Designing a minibinder against a Dyadobacter DUF1311 protein

The binder covers a helical surface of the target, a DUF1311 domain-containing protein from Dyadobacter, where charged and polar side chains surround exposed tyrosine and isoleucine. The binder has 63 residues and meets this surface mainly through its second helix. All structures and binding outcomes here come from a model, and none has been measured.

Target sequence: MKKYLLASLIFLVSLNISFGQVNENSYAKAEKEINSVYQKILQEYATDKEFIKNLRSSQRLWIQFRDAEVKARYPDREPGYYSRVHSMCLANLKTELTNERIKTLRVWLAGIEEGNVCAGSVKRKH

Starting binder: NENETEIEELEEKIEQLEQKVEELEKLLKAAGMSPTDILFNKFQYYEVIDDYEEELEKLKEEQ

Here is the predicted structure of the unmutated complex.
Amino acid sequence: MKKYLLASLIFLVSLNISFGQVNENSYAKAEKEINSVYQKILQEYATDKEFIKNLRSSQRLWIQFRDAEVKARYPDREPGYYSRVHSMCLANLKTELTNERIKTLRVWLAGIEEGNVCAGSVKRKH
Amino acid sequence: NENETEIEELEEKIEQLEQKVEELEKLLKAAGMSPTDILFNKFQYYEVIDDYEEELEKLKEEQ
Repeated sequence: MKKYLLASLIFLVSLNISFGQVNENSYAKAEKEINSVYQKILQEYATDKEFIKNLRSSQRLWIQFRDAEVKARYPDREPGYYSRVHSMCLANLKTELTNERIKTLRVWLAGIEEGNVCAGSVKRKH
Repeated sequence: NENETEIEELEEKIEQLEQKVEELEKLLKAAGMSPTDILFNKFQYYEVIDDYEEELEKLKEEQ
């Protein structure tokens, strides 16, 4: 009985540590990926000046939206208000928002099938 | 001629702004700012660069 209880406690503690590490790594990965994707789009579409101007505006507004969502979820409070895992909570929310934006941006790298009348500025596949 | 002088002046202004963006990026990286927040700080420079590039294109087409 005590052997299995101790093993369960070690497993639960290990799970919590790994979970926190994965969340911080996930945010760092998302930050790297969104900036890489954005730069690749700028490079590939450099000759479409109107699109590039609108993409920059769209990305600027998205960054403002991301920060506003974080502030709405976690408003500024007095020091000590939030728990010790607050940075993990911030990283989780930023990661979710960033991954959703990455999906939208990746459409310009993947392209849209020929014959899709909704392609807009997106390149055609092949 | 005057168009060639205006073109050279605009190209110099664009180059100066691009250099300022690179210097800003270095400073913000050294301060530990995230890549996305660094990008946010660069947008106002690109707005001016885009305006100069549009004017530059018009002048070159008149040649």

Each candidate is made from the best design so far and compared with it, beginning with the starting binder. Replacements are always in the binder, and target residues are labelled as such.

1. Q: What follows from F40→I, Y46→T, D50→K and E53→D? A: Predicted binding is greatly reduced, and the model cannot place the binder reliably. F40 lay against target R60, I63 and Q64, while Y46 rested on target R56 and D50 formed a salt bridge with it. Removing the rings and putting a positive charge near that arginine could both contribute.

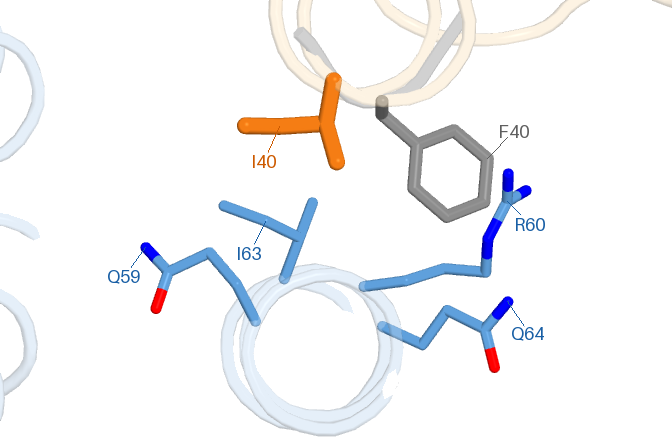
F40→I beside target R60, I63 and Q64, with the old side chain gray, the new one orange and target residues blue. In every panel, a dashed line is a polar contact in that particular model; the discussion ignores those that don't recur across predictions.

2. Q: How do P35→N and F43→N fare? A: This candidate is a poorer predicted binder. P35 sat against target E31 and N35, which its replacement only grazes. F43 covered target R56, Q59, R60 and I63; the smaller asparagine still touches R60 and hydrogen-bonds to target Y38 and the R56 backbone. New polar contacts apparently do not make up for the lost nonpolar packing.

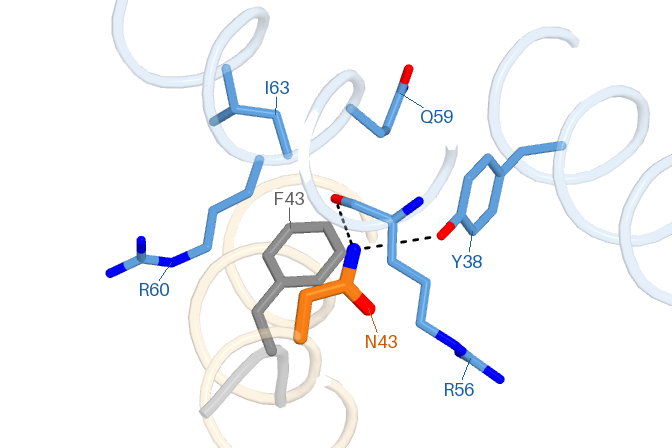
F43→N among target Y38, R56, Q59, R60 and I63.

3. Q: What do L39→I, N41→Q, K42→L and F43→M do? A: The candidate is much less likely to bind, by the model, and has no dependable pose. N41 and K42 made no lasting target contact, whereas L39 leaned on target Y38 and F43 lay centrally. Their replacements stay hydrophobic, so shape may matter, though the effects cannot be separated.

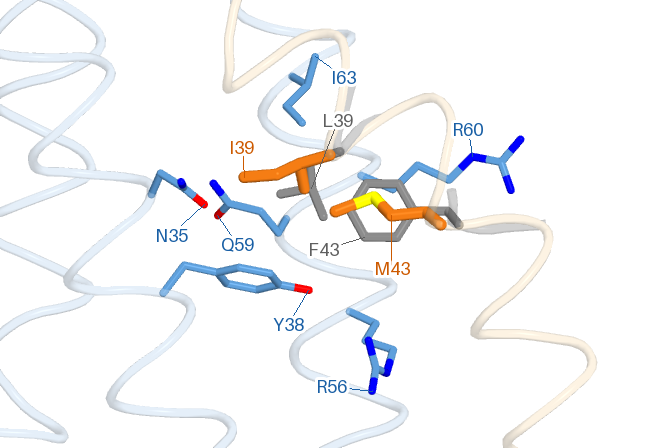
F43→M and L39→I near target Y38, R56, Q59 and I63.

4. Q: What is the effect of T36→Q and Q44→P? A: Predicted binding is improved, and this becomes the best design so far. Position 36 keeps its backbone hydrogen bond to target E31. It gives up threonine's side-chain bond to E31 and contact with target R66, but the longer glutamine reaches target I34 and hydrogen-bonds to target Q59. Binder S34 also gains a hydrogen bond to E31. Position 44 has no steady contact before or after, so any effect of proline may come through helix shape.

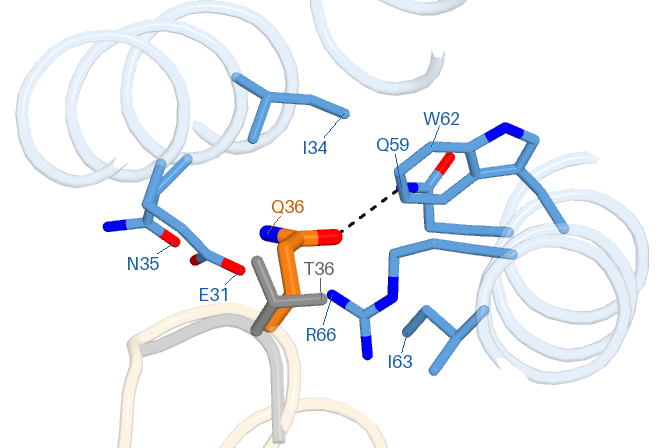
T36→Q with target E31, I34, Q59, I63 and R66.

5. Q: Where do S34→Y, Q36→T, L39→M and Y46→E lead? A: The result is a better predicted binder, and all are carried forward. In the loop before the second helix, Y34 trades serine's hydrogen bond for packing across target Y27, A28 and E31. The restored T36 hydrogen-bonds to target E31 and R66. Flexible M39 extends beyond target Y38 to N35, Q59 and I63, and E46 adds a salt bridge while still resting on target R56. Broader packing and matched charge plausibly share the credit.

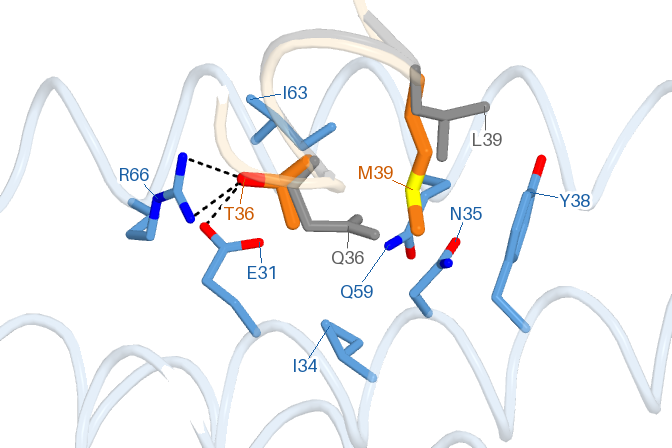
Q36→T and L39→M near target E31, N35, Y38, Q59, I63 and R66.

6. Q: What happens with T5→A and E47→D? A: Predicted binding is sharply reduced, with no trustworthy pose. T5, in the first helix, had no steady target contact. E47 formed a salt bridge with target R60, and aspartate keeps the charge on a shorter chain. The contacts do not explain so large a loss.

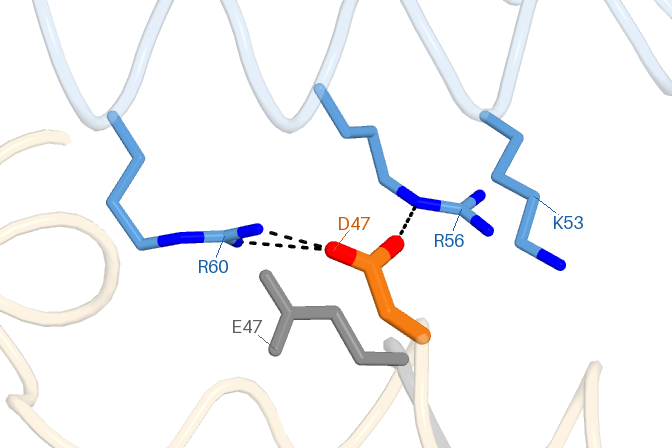
E47→D beside target K53, R56 and R60.

7. Q: How does the binder respond to Y34→D, F40→Y, E47→T and E53→K? A: It becomes a far poorer predicted binder whose placement is uncertain. Aspartate at 34 replaces a packed ring with negative charge near target E31, and threonine at 47 cannot form the salt bridge to target R60. Either might hurt. Position 40 stays aromatic, and binder E53 had no steady contact.

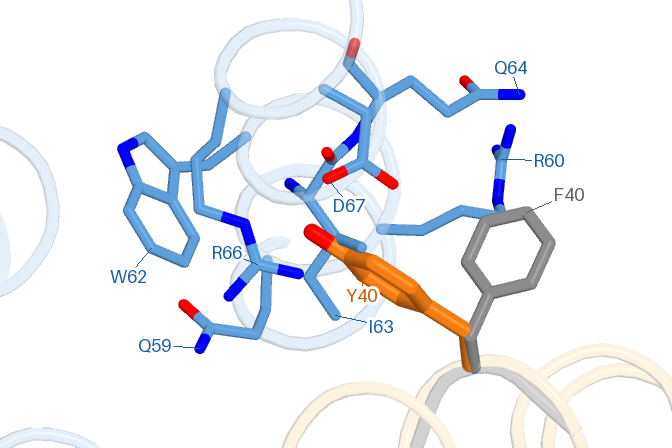
F40→Y laid onto the earlier design's pose, near target R60, I63, Q64 and D67.

8. Q: What comes of Y34→S, T36→E, M39→E and F43→E? A: The model finds this candidate much less likely to bind and settles on no pose. The old side chains all packed against the target, from Y27 to I63. Burying glutamates in their place is probably costly, especially at 36, beside the negative target E31.

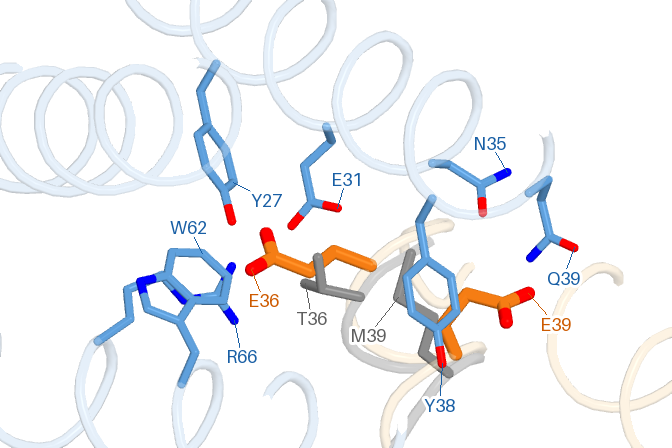
T36→E and M39→E laid onto the earlier design's pose, near target E31, N35, Y38 and R66.

9. Q: What do T36→S and F43→L change? A: Predicted binding is essentially unchanged, and the best design so far stands. Serine keeps the hydroxyl and the hydrogen bonds to target E31 and R66, but loses threonine's packing on target E31 and I63. Leucine still lies against target R56 and R60, though no longer Q59 or I63. Keeping this core chemistry appears sufficient here.

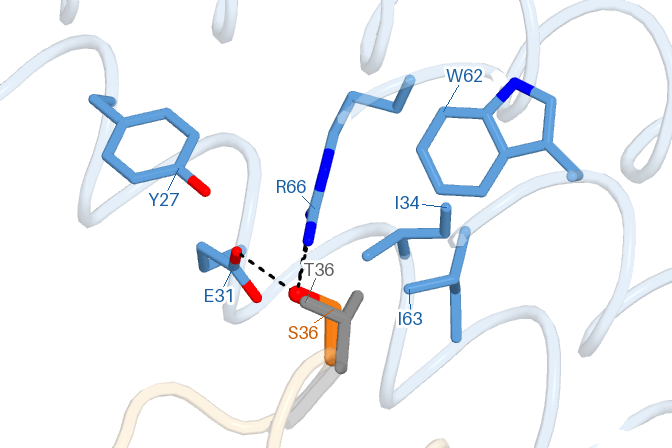
T36→S with target E31, I63 and R66.

10. Q: How do D50→Q and D51→L turn out? A: Predicted binding is greatly reduced, and no reliable pose emerges. D50 formed a salt bridge with target R56, while D51 only brushed target K53. Both replacements remove negative charge facing a positive patch, which suggests that this attraction matters.

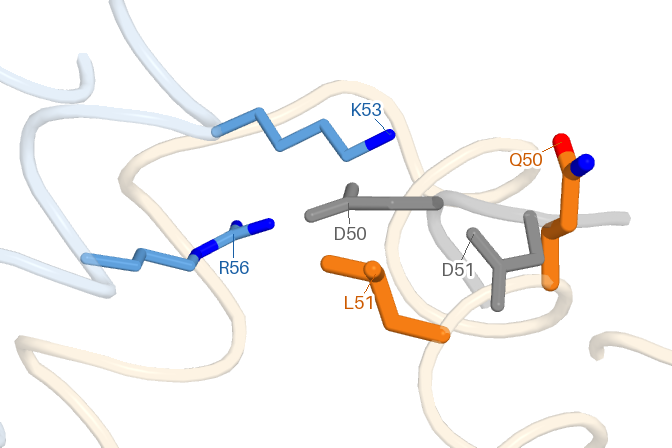
D50→Q and D51→L laid onto the earlier design's pose, near target K53 and R56.

11. Q: What results from Y34→N, T36→Y, M39→S and F40→S? A: This is a much poorer predicted binder, which the model cannot position with confidence. Small polar residues replace those that covered target Y27, Y38 and I63, probably leaving gaps. A bulky tyrosine may also crowd the site T36 occupied by target E31 and R66.

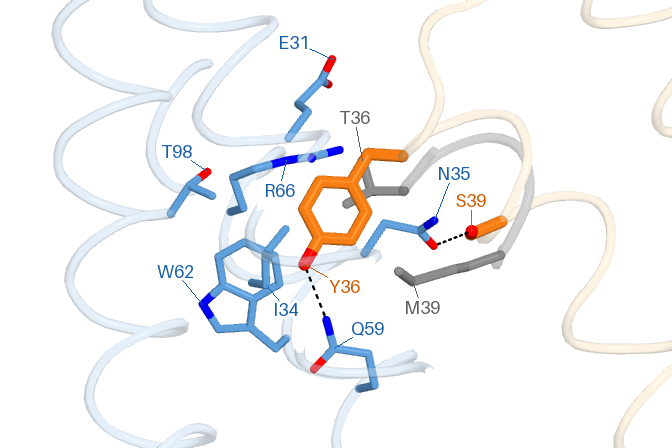
T36→Y and M39→S near target E31, I34, N35, Q59 and R66.

12. Q: What about Y34→E, D37→E, F40→Y and E46→Q? A: The candidate is less likely to bind, by the model. Y40 keeps phenylalanine's packing and adds a hydrogen bond to target Q64. However, E34 loses target A28 and brings like charge close to target E31, Q46 loses the salt bridge to target R56, and E37 gives up a faint touch on target R66. The poorer charge match may outweigh the added bond.

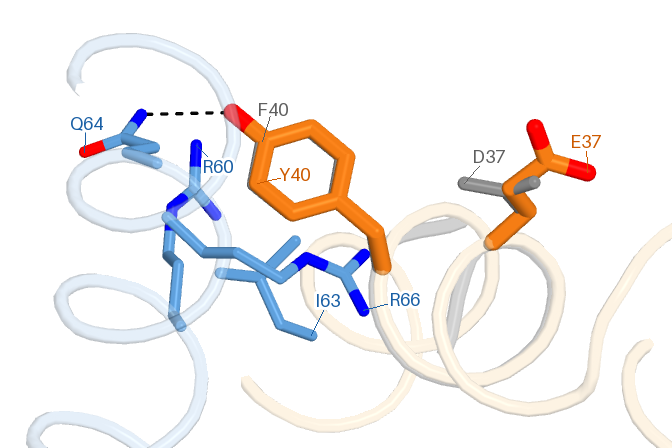
F40→Y and D37→E with target R60, I63, Q64 and R66.

13. Q: What is the outcome of Y34→A, E47→M, D51→A and E53→M? A: Predicted binding is heavily reduced. Alanine at 34 touches target E31 but no longer reaches Y27 or A28, and M47 loses the salt bridge to target R60. Binder positions 51 and 53 had little or no contact, but also shed negative charge. Lost packing and weaker attraction are both plausible causes.

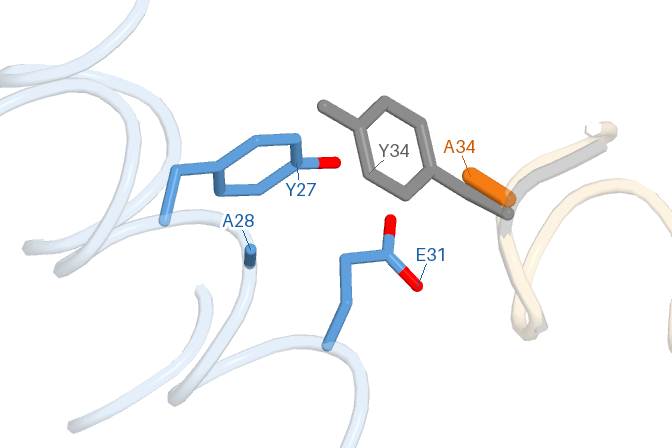
Y34→A beside target Y27, A28 and E31.

14. Q: How does a candidate with D37→Y, F40→L, F43→Y and E47→K do? A: It is far less likely to bind, by the model, and its pose is unresolved. D37 only skimmed target R66, but both phenylalanines packed on target R60 and I63. Besides altering that packing, the candidate puts lysine where E47 paired with R60, which could turn attraction into repulsion.

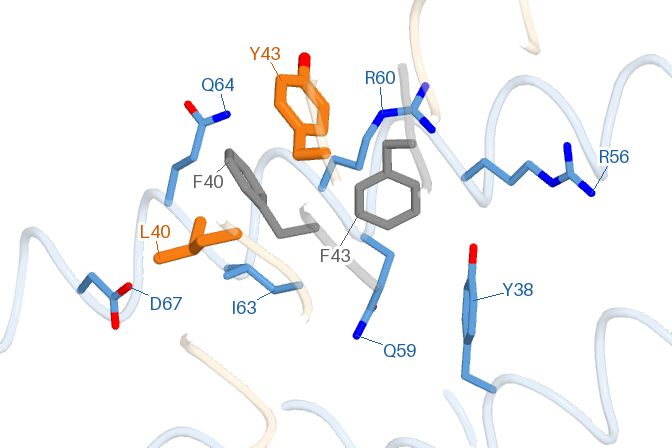
F43→Y and F40→L near target R56, R60, I63 and Q64.

15. Q: What follows from K42→V and E47→D? A: Predicted binding is improved, and both replacements are kept. D47 forms salt bridges with target R56 and R60, where glutamate engaged only R60. Position 42 has no steady contact either way, though losing lysine makes the binder more negative, which may suit those arginines. E47→D also appeared in candidate 6, with the opposite outcome, so its effect may depend on the accompanying replacement; the contacts do not show why.

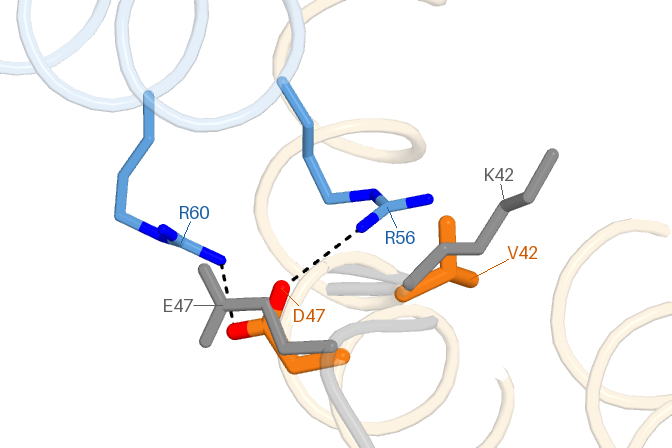
E47→D and K42→V with target R56 and R60.

16. Q: What do F43→P and E46→L bring? A: They give a far poorer predicted binder. P43 touches target R56 and R60 but loses Q59 and I63, and L46 rests on R56 without a salt bridge. The bridges from binder D37 to target R66 and binder D47 to target R60 also disappear. Leucine at 43 lost the same packing in candidate 9 at no clear cost, so helix distortion by proline or the lost charge pairs are likelier explanations.

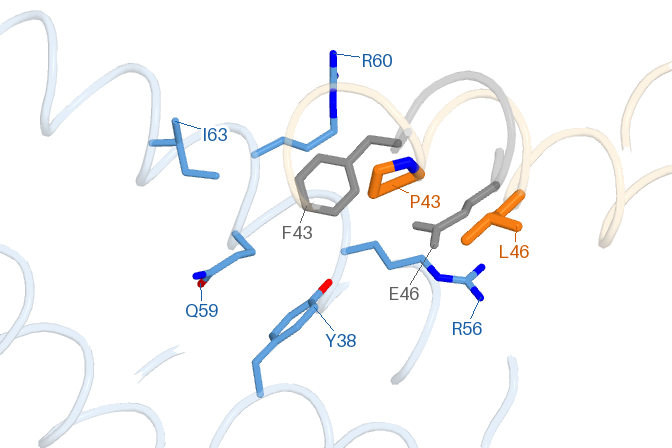
F43→P and E46→L near target R56, Q59, R60 and I63.

The best design overall is candidate 15, a far better predicted binder than the start, with a confidently modelled interface. It carries S34→Y, L39→M, K42→V, Q44→P, Y46→E and E47→D.

Final binder: NENETEIEELEEKIEQLEQKVEELEKLLKAAGMYPTDIMFNVFPYEDVIDDYEEELEKLKEEQ

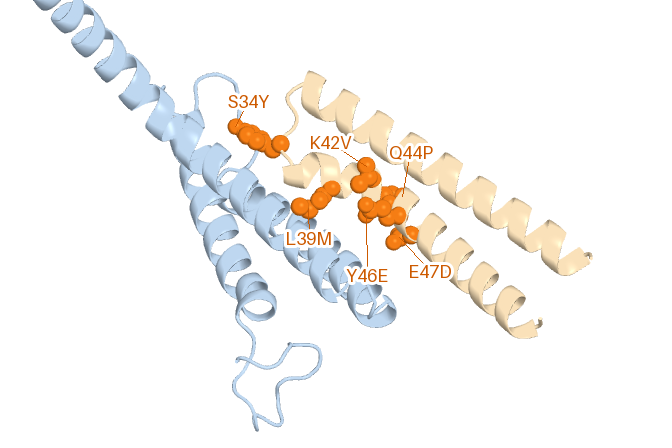
The final complex, with the target pale blue, the binder pale orange and side chains that differ from the start as orange spheres.

What does this target want from a binder? Since replacements came in groups, advice on single positions is inferred. At one end, the predictions favor an aromatic ring at 34 over target Y27 and A28, proline at 35, and a small hydroxyl side chain at 36 bonding to target E31 and R66, although glutamine also fits there. In the middle, they favor hydrophobic packing: M39 on target Y38, with F40 and F43 over target R60 and I63, and leucine tolerated at 43. At the other end, they favor acids at 46, 47 and 50 for target R56 and R60, and at 54 for target K53. They argue against acids at 34 or 36, charged or small polar residues in the packed middle, proline at 43, and neutral or positive residues at the positions facing R56 and R60 from 46 onward.